Antibody mutations against a cupin protein

Target, a cupin type-2 domain-containing protein from Eubacteriales: MEIVNFLRQPAQIESVHGGEGLCRNCRVLGPESFDTPVRFLYYTVLPSGASFGEHTHGDDNEVYLVLEGSGLYSMNGEAASVEAGDVLINKPFAFHFLKNTGDSEMRVLVFEVYNR

Starting antibody Fv: VH: QVQLPESGPRLVKPSETLSLTCSVSGESINSPNKYWTWIRQHPGKGLEWIGNIISIGYANYSPSLKTRLTISIDTSKNQFYLRLNSATAADTAVYYCARLGLVRISDDHETLAMNVWGQGTTVTVSS VL: DIVMTQSPLSLPVTPGEPASISCRSSQSLEVSPGYAQVDWYLQKPGQSPQLLIYLLSNRFSGVPDRFSGSGSGTYFTLKISRVEAEDVGVYYCMQALEAPLTFGQGTKVEIK

Backbone model:
């Protein structure tokens, strides 16, 4: 049985994909924790104005679960406002970014699944 | 059929603002799945990505130019723009606009690549 | 920023012979098995750059099949199986993984 509390895990304070500001970026689980093609699970806290920089991935889906806060999300140049409770799906090979446009912290769970 | 002519002054004096326009024809600049890009090429040198913009006005900038650089978009005119403040001789280059647009990987997969380029416009920064 | 380093910078060729250009990145561009975020461009004399190869090995529409891209991790190669006179120009690799997008220095291919 593996139980991990992501609120109690150590985090790196770093720029995420060359984005604005510094985020608290916590790698909660890696591929070693999964028997299926899940690459990782991250918990990331974006201060006001911070962002995940514009970037792309491979043959996978990446999912952002917005736990708290609000922001601007883009996938392949199509943008939308997002808020707590939103689930954002980054399609294979899509360029994307996420920016905290609110006045408080934005809290996001991130996981990624290979297509194999 | 998509074309990206660049326009603007060929000569800019030092300390002045370098301003260029990219006029998009053959598609709407507000169409999905596009990044509108500025690239430059110094005399006898390679290509340098300057920045891009998406239709809602969110721009990405080269870190080396970010403090002097503004990229903007006007969807009603089907144009996007480059402004580079405090020009110096080091900004002398051919400036290209380019479109990062859809390319296919497989029947069900696609990505973006710079598949359309303007003809380029030469800007000289000199007294 | 991801640095892209091309080799060679000058490549004299004889028509009908193969040519090979390499590109090395300062960090891995591999995004999935068989996929890396490296694109290749050709700038023919007096022309704007044109897309040849995207996402490691995908030929853009209209690009002849004598052009191929390969590699993994941080090392990538563009090959021309039989060089033709129209293939002269400067070839650039570019990383498309994250902004700022960055190019190699270019490889000038010319007939010797």
């Amino acid at each position: 049985m593996e139980i991990v509390n992501f609120l109690r895990q150590p985090a790196q304070i770093e720029s995420v994909h060359g984005g604005e500001g510094l985020c608290r970026n916590c790698r909660v689980l890696g591929p070693e924790s999964f028997d299926t093609p899940v690459r990782f699970l991250y918990y990331t806290v974006l201060p006001s104005g911070a962002s995940f920089g514009e970037h792309t991935h491979g043959d996978d889906n990446e999912v952002y679960l917005v736990l708290e806060g609000s922001g601007l999300y883009s996938m392949n140049g199509e943008a939308a406002s997002v808020e707590a409770g939103d689930v954002l799906i980054n399609k294979p090979f899509a360029f994307h970014f996420l920016k905290n446009t609110g006045d408080s912290e934005m809290r996001v769970l991130v996981f990624e699944v290979y297509n194999r | 059929q998509v074309q990206l002519p660049e326009s603007g002054p060929r000569l800019v004096k030092p300390s002045e603002t370098l301003s260029l326009t990219c006029s998009v024809s053959g598609e709407s600049i507000n169409s999905p799945n596009k990044y509108w890009t500025w690239i430059r090429q110094h005399p006898g040198k390679g290509l340098e990505w300057i920045g891009n913009i998406i239709s809602i006005g969110y721009a990405n900038y080269s870190p080396s130019l970010k403090t002097r650089l503004t990229i903007s978009i006007d969807t009603s005119k089907n144009q996007f723009y480059l402004r580079l403040n405090s020009a110096t001789a080091a900004d002398t280059a051919v400036y290209y606009c380019a479109r990062l647009g859809l390319v296919r990987i497989s029947d069900d997969h696609e990505t973006l690549a710079m598949n359309v380029w303007g003809q380029g416009t030469t800007v000289t920064v000199s007294s | 920023d991801i640095v892209m380093t091309q080799s060679p910078l000058s490549l004299p060729v004889t028509p009908g012979e193969p040519a090979s250009i390499s590109c090395r990145s300062s960090q891995s561009l591999e995004v999935s098995p068989g996929y890396a975020q490296v694109d290749w461009y050709l700038q023919k004399p007096g022309q704007s750059p044109q897309l040849l190869i995207y996402l490691l090995s995908n030929r853009f529409s209209g690009v002849p099949d004598r052009f191929s891209g390969s590699g993994s991790g941080t090392y990538f190669t563009l090959k021309i199986s039989r060089v033709e006179a129209e293939d002269v120009g400067v070839y650039y690799c570019m990383q498309a993984l994250e902004a700022p997008l960055t190019f190699g220095q270019g490889t000038k291919v010319e007939i010797k």

The site includes a polar loop running from E54 to D59, a stretch from L72 to A79, and the aromatic residues F93, F95 and F97. Antibody residues are marked HC (heavy chain) or LC (light chain), and unmarked residues belong to the target. Numbering is sequential along each chain.

Every structure here is predicted, and every binding outcome is inferred from those models without measurement. Each mutant is compared with the parent, the best design at that point.

Q: What does HC S31T do?

A: Predicted affinity is about the same, and the parent stays. Neither serine nor threonine makes a lasting target contact from this CDR-H1 position, so the added methyl presumably has nothing to engage.

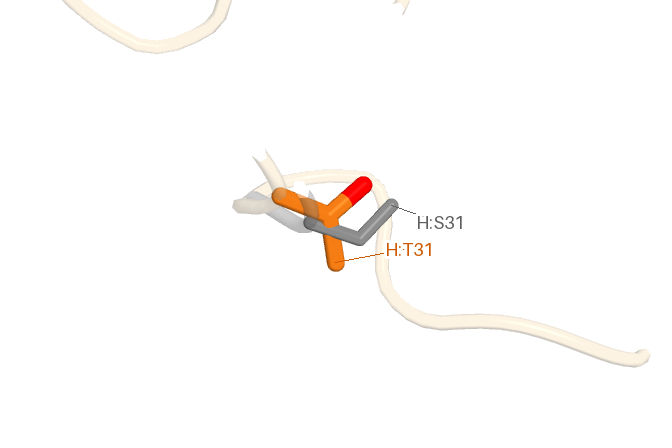
HC S31T, with the old side chain gray and the new one orange; target residues, blue in close-ups, are too distant to appear. Here and below, any dashes link polar atoms that lie close in one sampled model; the text goes by what most predictions agree on, which may be fewer bonds.

Q: How does HC Y58F with LC V31I fare?

A: It comes out far behind in the prediction. In the parent, HC Y58 lies against L72, F97 and K99, and LC V31 against H57 and G58. The mutant cannot be placed reliably, so contacts cannot show whether the lost hydroxyl or the added bulk is responsible.

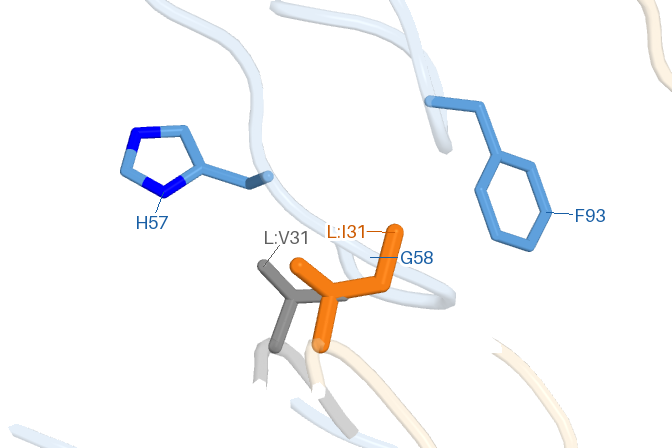
LC V31I beside target H57, G58 and F93.

Q: What follows from HC I54T?

A: The calculation strongly disfavors it. The CDR-H2 isoleucine rests on G77 and F97, whereas the mutant has no dependable binding geometry. A smaller, polar side chain probably suits this nonpolar patch poorly.

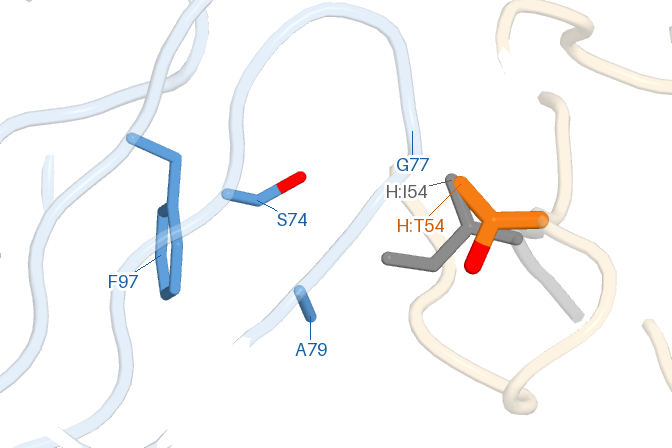
HC I54T near target S74, G77, A79 and F97.

Q: And HC P32S/Y58F/T111I?

A: This mutant underperforms badly in silico. The mutations alter a proline touching E78, the tyrosine over F97, and a threonine hydrogen-bonded to the F93 backbone. Isoleucine lacks the hydroxyl for that bond, but the modelled complex is uncertain and no single cause can be assigned.

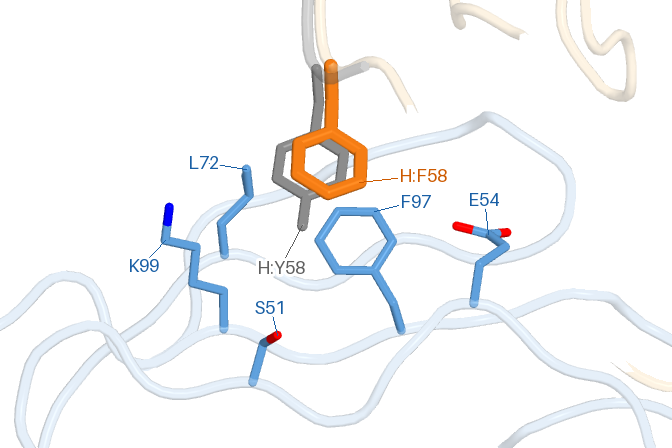
HC Y58F near target L72, F97 and K99.

Q: What is the effect of HC S55T/H109Y?

A: The prediction is roughly level, so neither mutation is kept. HC Y109 retains the histidine's contacts with P92 and F93 and adds hydrogen bonds to D59 and N115, while HC T55 loses a glancing touch on G77. Extra bonds in a model need not bring a net gain.

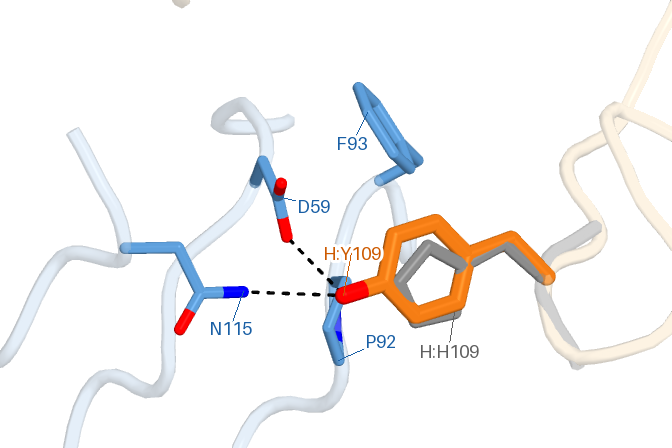
HC H109Y among target D59, P92, F93 and N115.

Q: How does HC N60T/D107E with LC A99S compare?

A: Predicted affinity increases greatly, and this becomes the parent. HC N60 only grazes E54, but threonine packs against it and forms a hydrogen bond. LC S99 keeps alanine's backbone bond to E54 and adds one from its side chain. HC N52 also bonds to E54, while HC Y35 ceases to.

Small hydroxyl donors suit a carboxylate, which plausibly explains the gain, though the mutations are not tested separately here. HC position 107 makes no stable contact before or after.

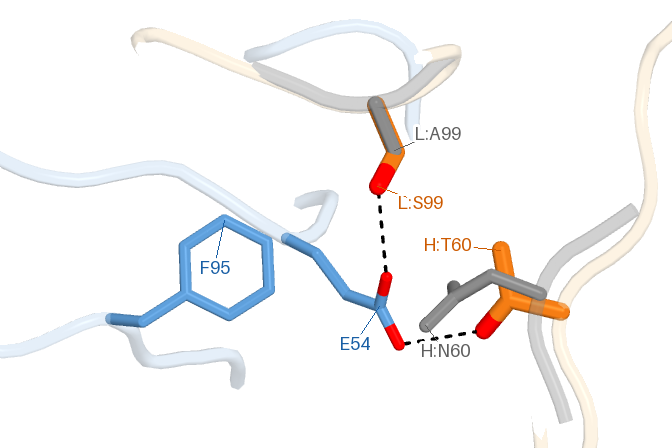
LC A99S and HC N60T with target E54 and F95.

Q: What happens with HC E110Y and LC L55M/S99T?

A: The calculation disfavors the combination. LC T99 still touches E54 but loses the side-chain hydrogen bond, perhaps because its methyl turns the hydroxyl away. LC M55 meets F93 as leucine does, and HC Y110 trades faint contacts for a bond from its backbone to N76. Either could also contribute.

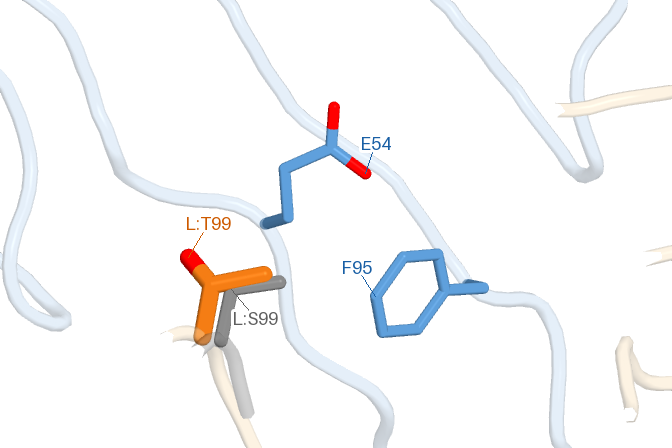
LC S99T beside target E54 and F95.

Q: Where does HC N52S with LC S99E land?

A: It comes out behind in the prediction. The shorter HC S52 no longer reaches E54, and LC E99 replaces a donor with a negative charge beside that carboxylate. HC T60 loses its hold on E54 too. Repulsion and lost hydrogen bonds are both likely costs.

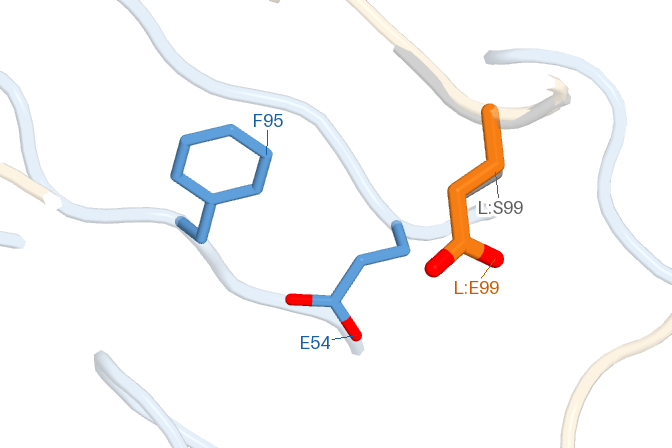
LC S99E beside target E54 and F95.

Q: What does HC Y35V/I105F do?

A: It outperforms the parent in silico and replaces it. HC Y35 touches E54, G77, F95 and F97, whereas valine touches only F95. HC N52 now packs against E54 and HC I54 against G77, so removing the ring may let neighbors settle. In CDR-H3, HC F105 keeps isoleucine's contact with F93, possibly benefiting from aromatic pairing. Either mutation could supply the gain.

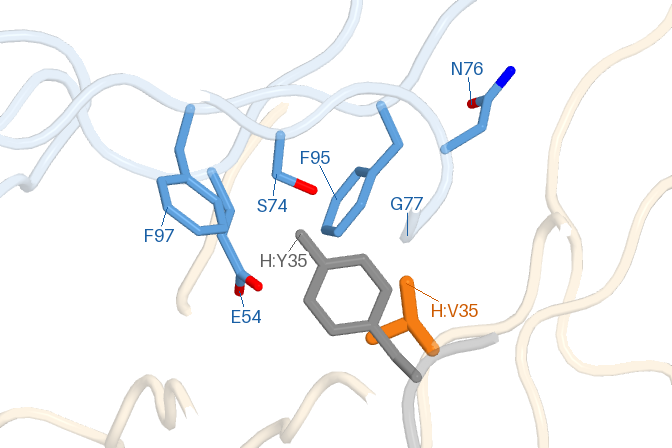
HC Y35V near target E54, G77, F95 and F97.

Q: How does HC L102Y with LC S99E fare?

A: Predicted affinity decreases sharply. HC Y102 makes fuller contact with N76 than leucine does, but LC E99 again puts like charges together, and the side-chain bonds from LC S99 and HC N52 to E54 disappear. Both mutants carrying this glutamate fall behind, which points to a charge mismatch.

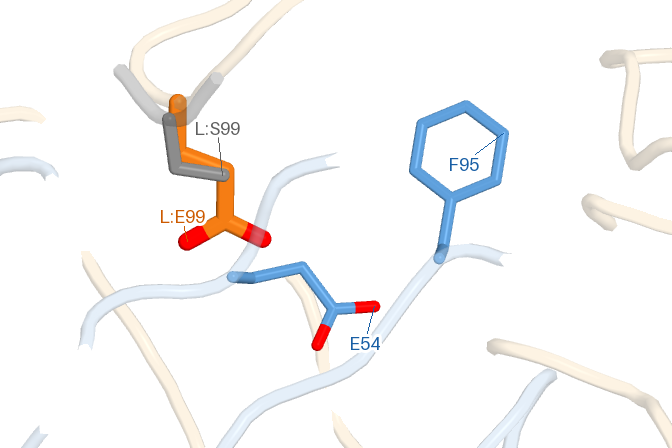
LC S99E with target E54 and F95.

Q: What about LC A96F?

A: The calculation favors it, making it the new parent. Alanine scarcely reaches T56, while phenylalanine packs against T56 and F95 and bonds to T56 through its backbone. This lone CDR-L3 mutation earns the credit, probably by filling space between the polar loop and the aromatic patch.

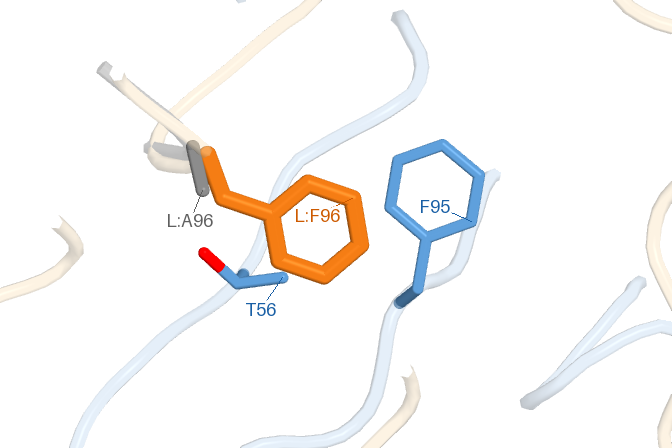
LC A96F beside target T56 and F95.

Q: What is the result of HC I54L?

A: It is about even in silico, and isoleucine stays. Leucine covers the same G77 and F97. Set beside the threonine result, this suggests that nonpolar bulk matters more here than the exact branching.

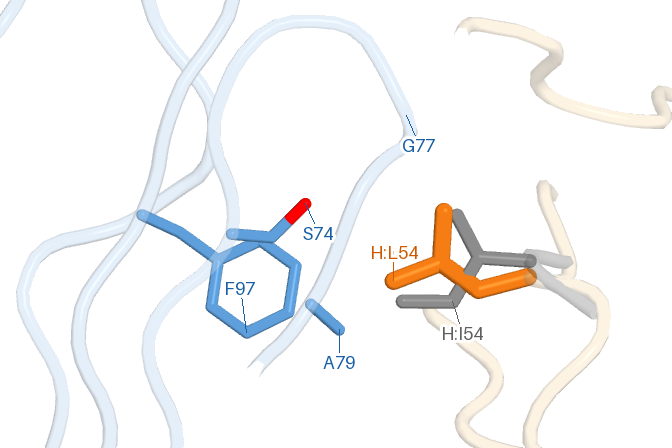
HC I54L near target S74, G77, A79 and F97.

Q: How does HC Y58A/L102V with LC L97M compare?

A: Predicted affinity decreases. HC A58 only brushes L72 and F97 and no longer meets K99, making the missing ring the likeliest cause. However, HC V102 also loses a faint touch on N76, and LC M97 keeps only part of leucine's backbone bonding to T56.

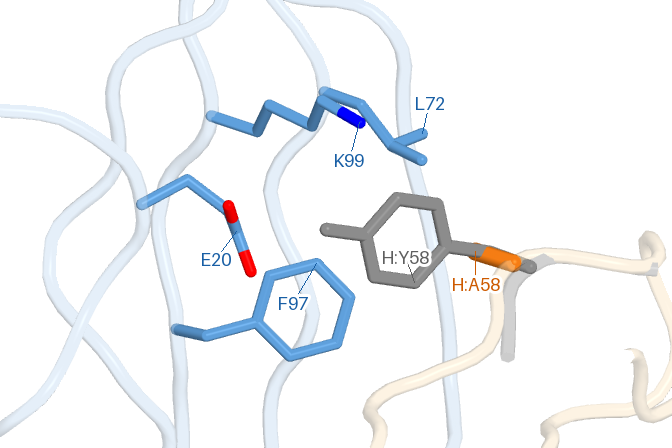
HC Y58A near target E20, L72, F97 and K99.

Q: What follows from HC N33S/Y58S with LC S99L?

A: The mutant falls far behind in the prediction. In the parent, HC N33 bonds to the N76 backbone and to E78, HC Y58 covers L72, F97 and K99, and LC S99 bonds to E54. Losing the amide, ring and hydroxyl could each hurt, but there is no trustworthy model of the complex to inspect.

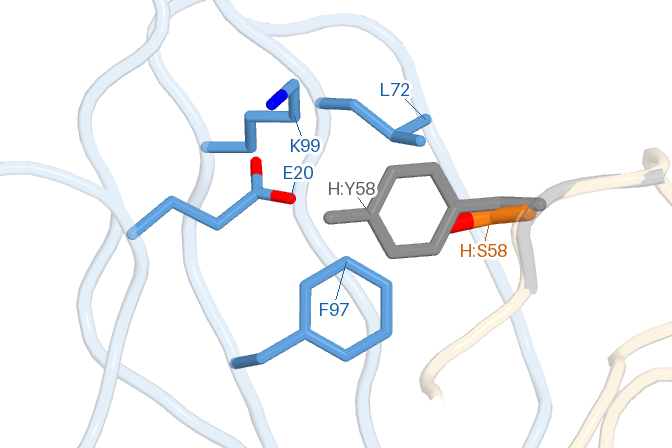
HC Y58S, laid onto the parent's pose, near target L72, F97 and K99.

Q: What happens with LC F96A/S99A?

A: Restoring both starting alanines is disfavored by the calculation. LC A96 loses F95 and hardly reaches T56. LC A99 retains the backbone bond to E54 but has no hydroxyl to offer. This fits the proposed roles of the ring and the serine without separating them.

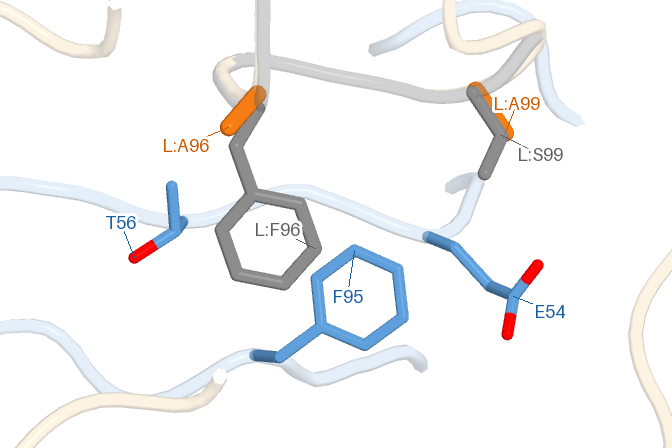
LC F96A/S99A with target E54, T56 and F95.

Q: And HC F105Y with LC F96W?

A: It underperforms by a wide margin in silico. HC Y105 still meets F93, but HC H109 loses its contacts with D59 and F93. LC W96 keeps F95 and the backbone bond to T56, yet no longer packs against that threonine. The larger, more polar rings may fit less well, though either mutation could dominate.

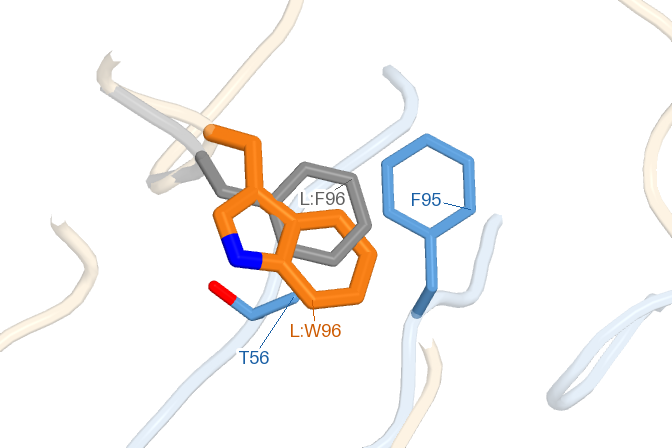
LC F96W beside target T56 and F95.

The best design overall carries HC Y35V/N60T/I105F/D107E and LC A96F/A99S. It comes out far ahead of the start in the prediction, and its interface is modelled with confidence.

Its sequence: VH: QVQLPESGPRLVKPSETLSLTCSVSGESINSPNKVWTWIRQHPGKGLEWIGNIISIGYATYSPSLKTRLTISIDTSKNQFYLRLNSATAADTAVYYCARLGLVRFSEDHETLAMNVWGQGTTVTVSS VL: DIVMTQSPLSLPVTPGEPASISCRSSQSLEVSPGYAQVDWYLQKPGQSPQLLIYLLSNRFSGVPDRFSGSGSGTYFTLKISRVEAEDVGVYYCMQFLESPLTFGQGTKVEIK

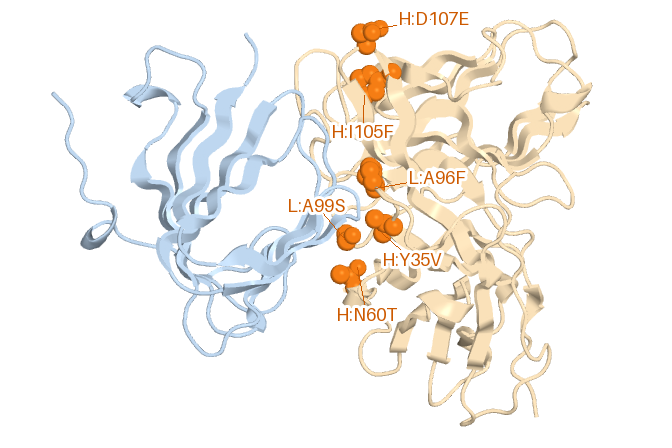
The final complex, with the target pale blue, the antibody pale orange and side chains that differ from the start as orange spheres.

Against this target, the predictions favor small, neutral hydrogen-bond donors around E54, supplied by HC N52, HC T60 and LC S99, alongside backbone bonds from CDR-L3 to E54 and T56. They also favor nonpolar cover for the aromatic surface. The clearest cases are phenylalanine at LC 96, against T56 and F95, and isoleucine or leucine at HC 54, against G77 and F97. Combined mutants support, less directly, a compact valine at HC 35, phenylalanine at HC 105 against F93, and tyrosine at HC 58 across L72, F97 and K99.

The calculations argue against a small polar residue at HC 54. With less certainty about individual causes, they also discourage negative charge or extra bulk at LC 99, replacing HC Y58, and enlarging the rings at LC 96 and HC 105 together.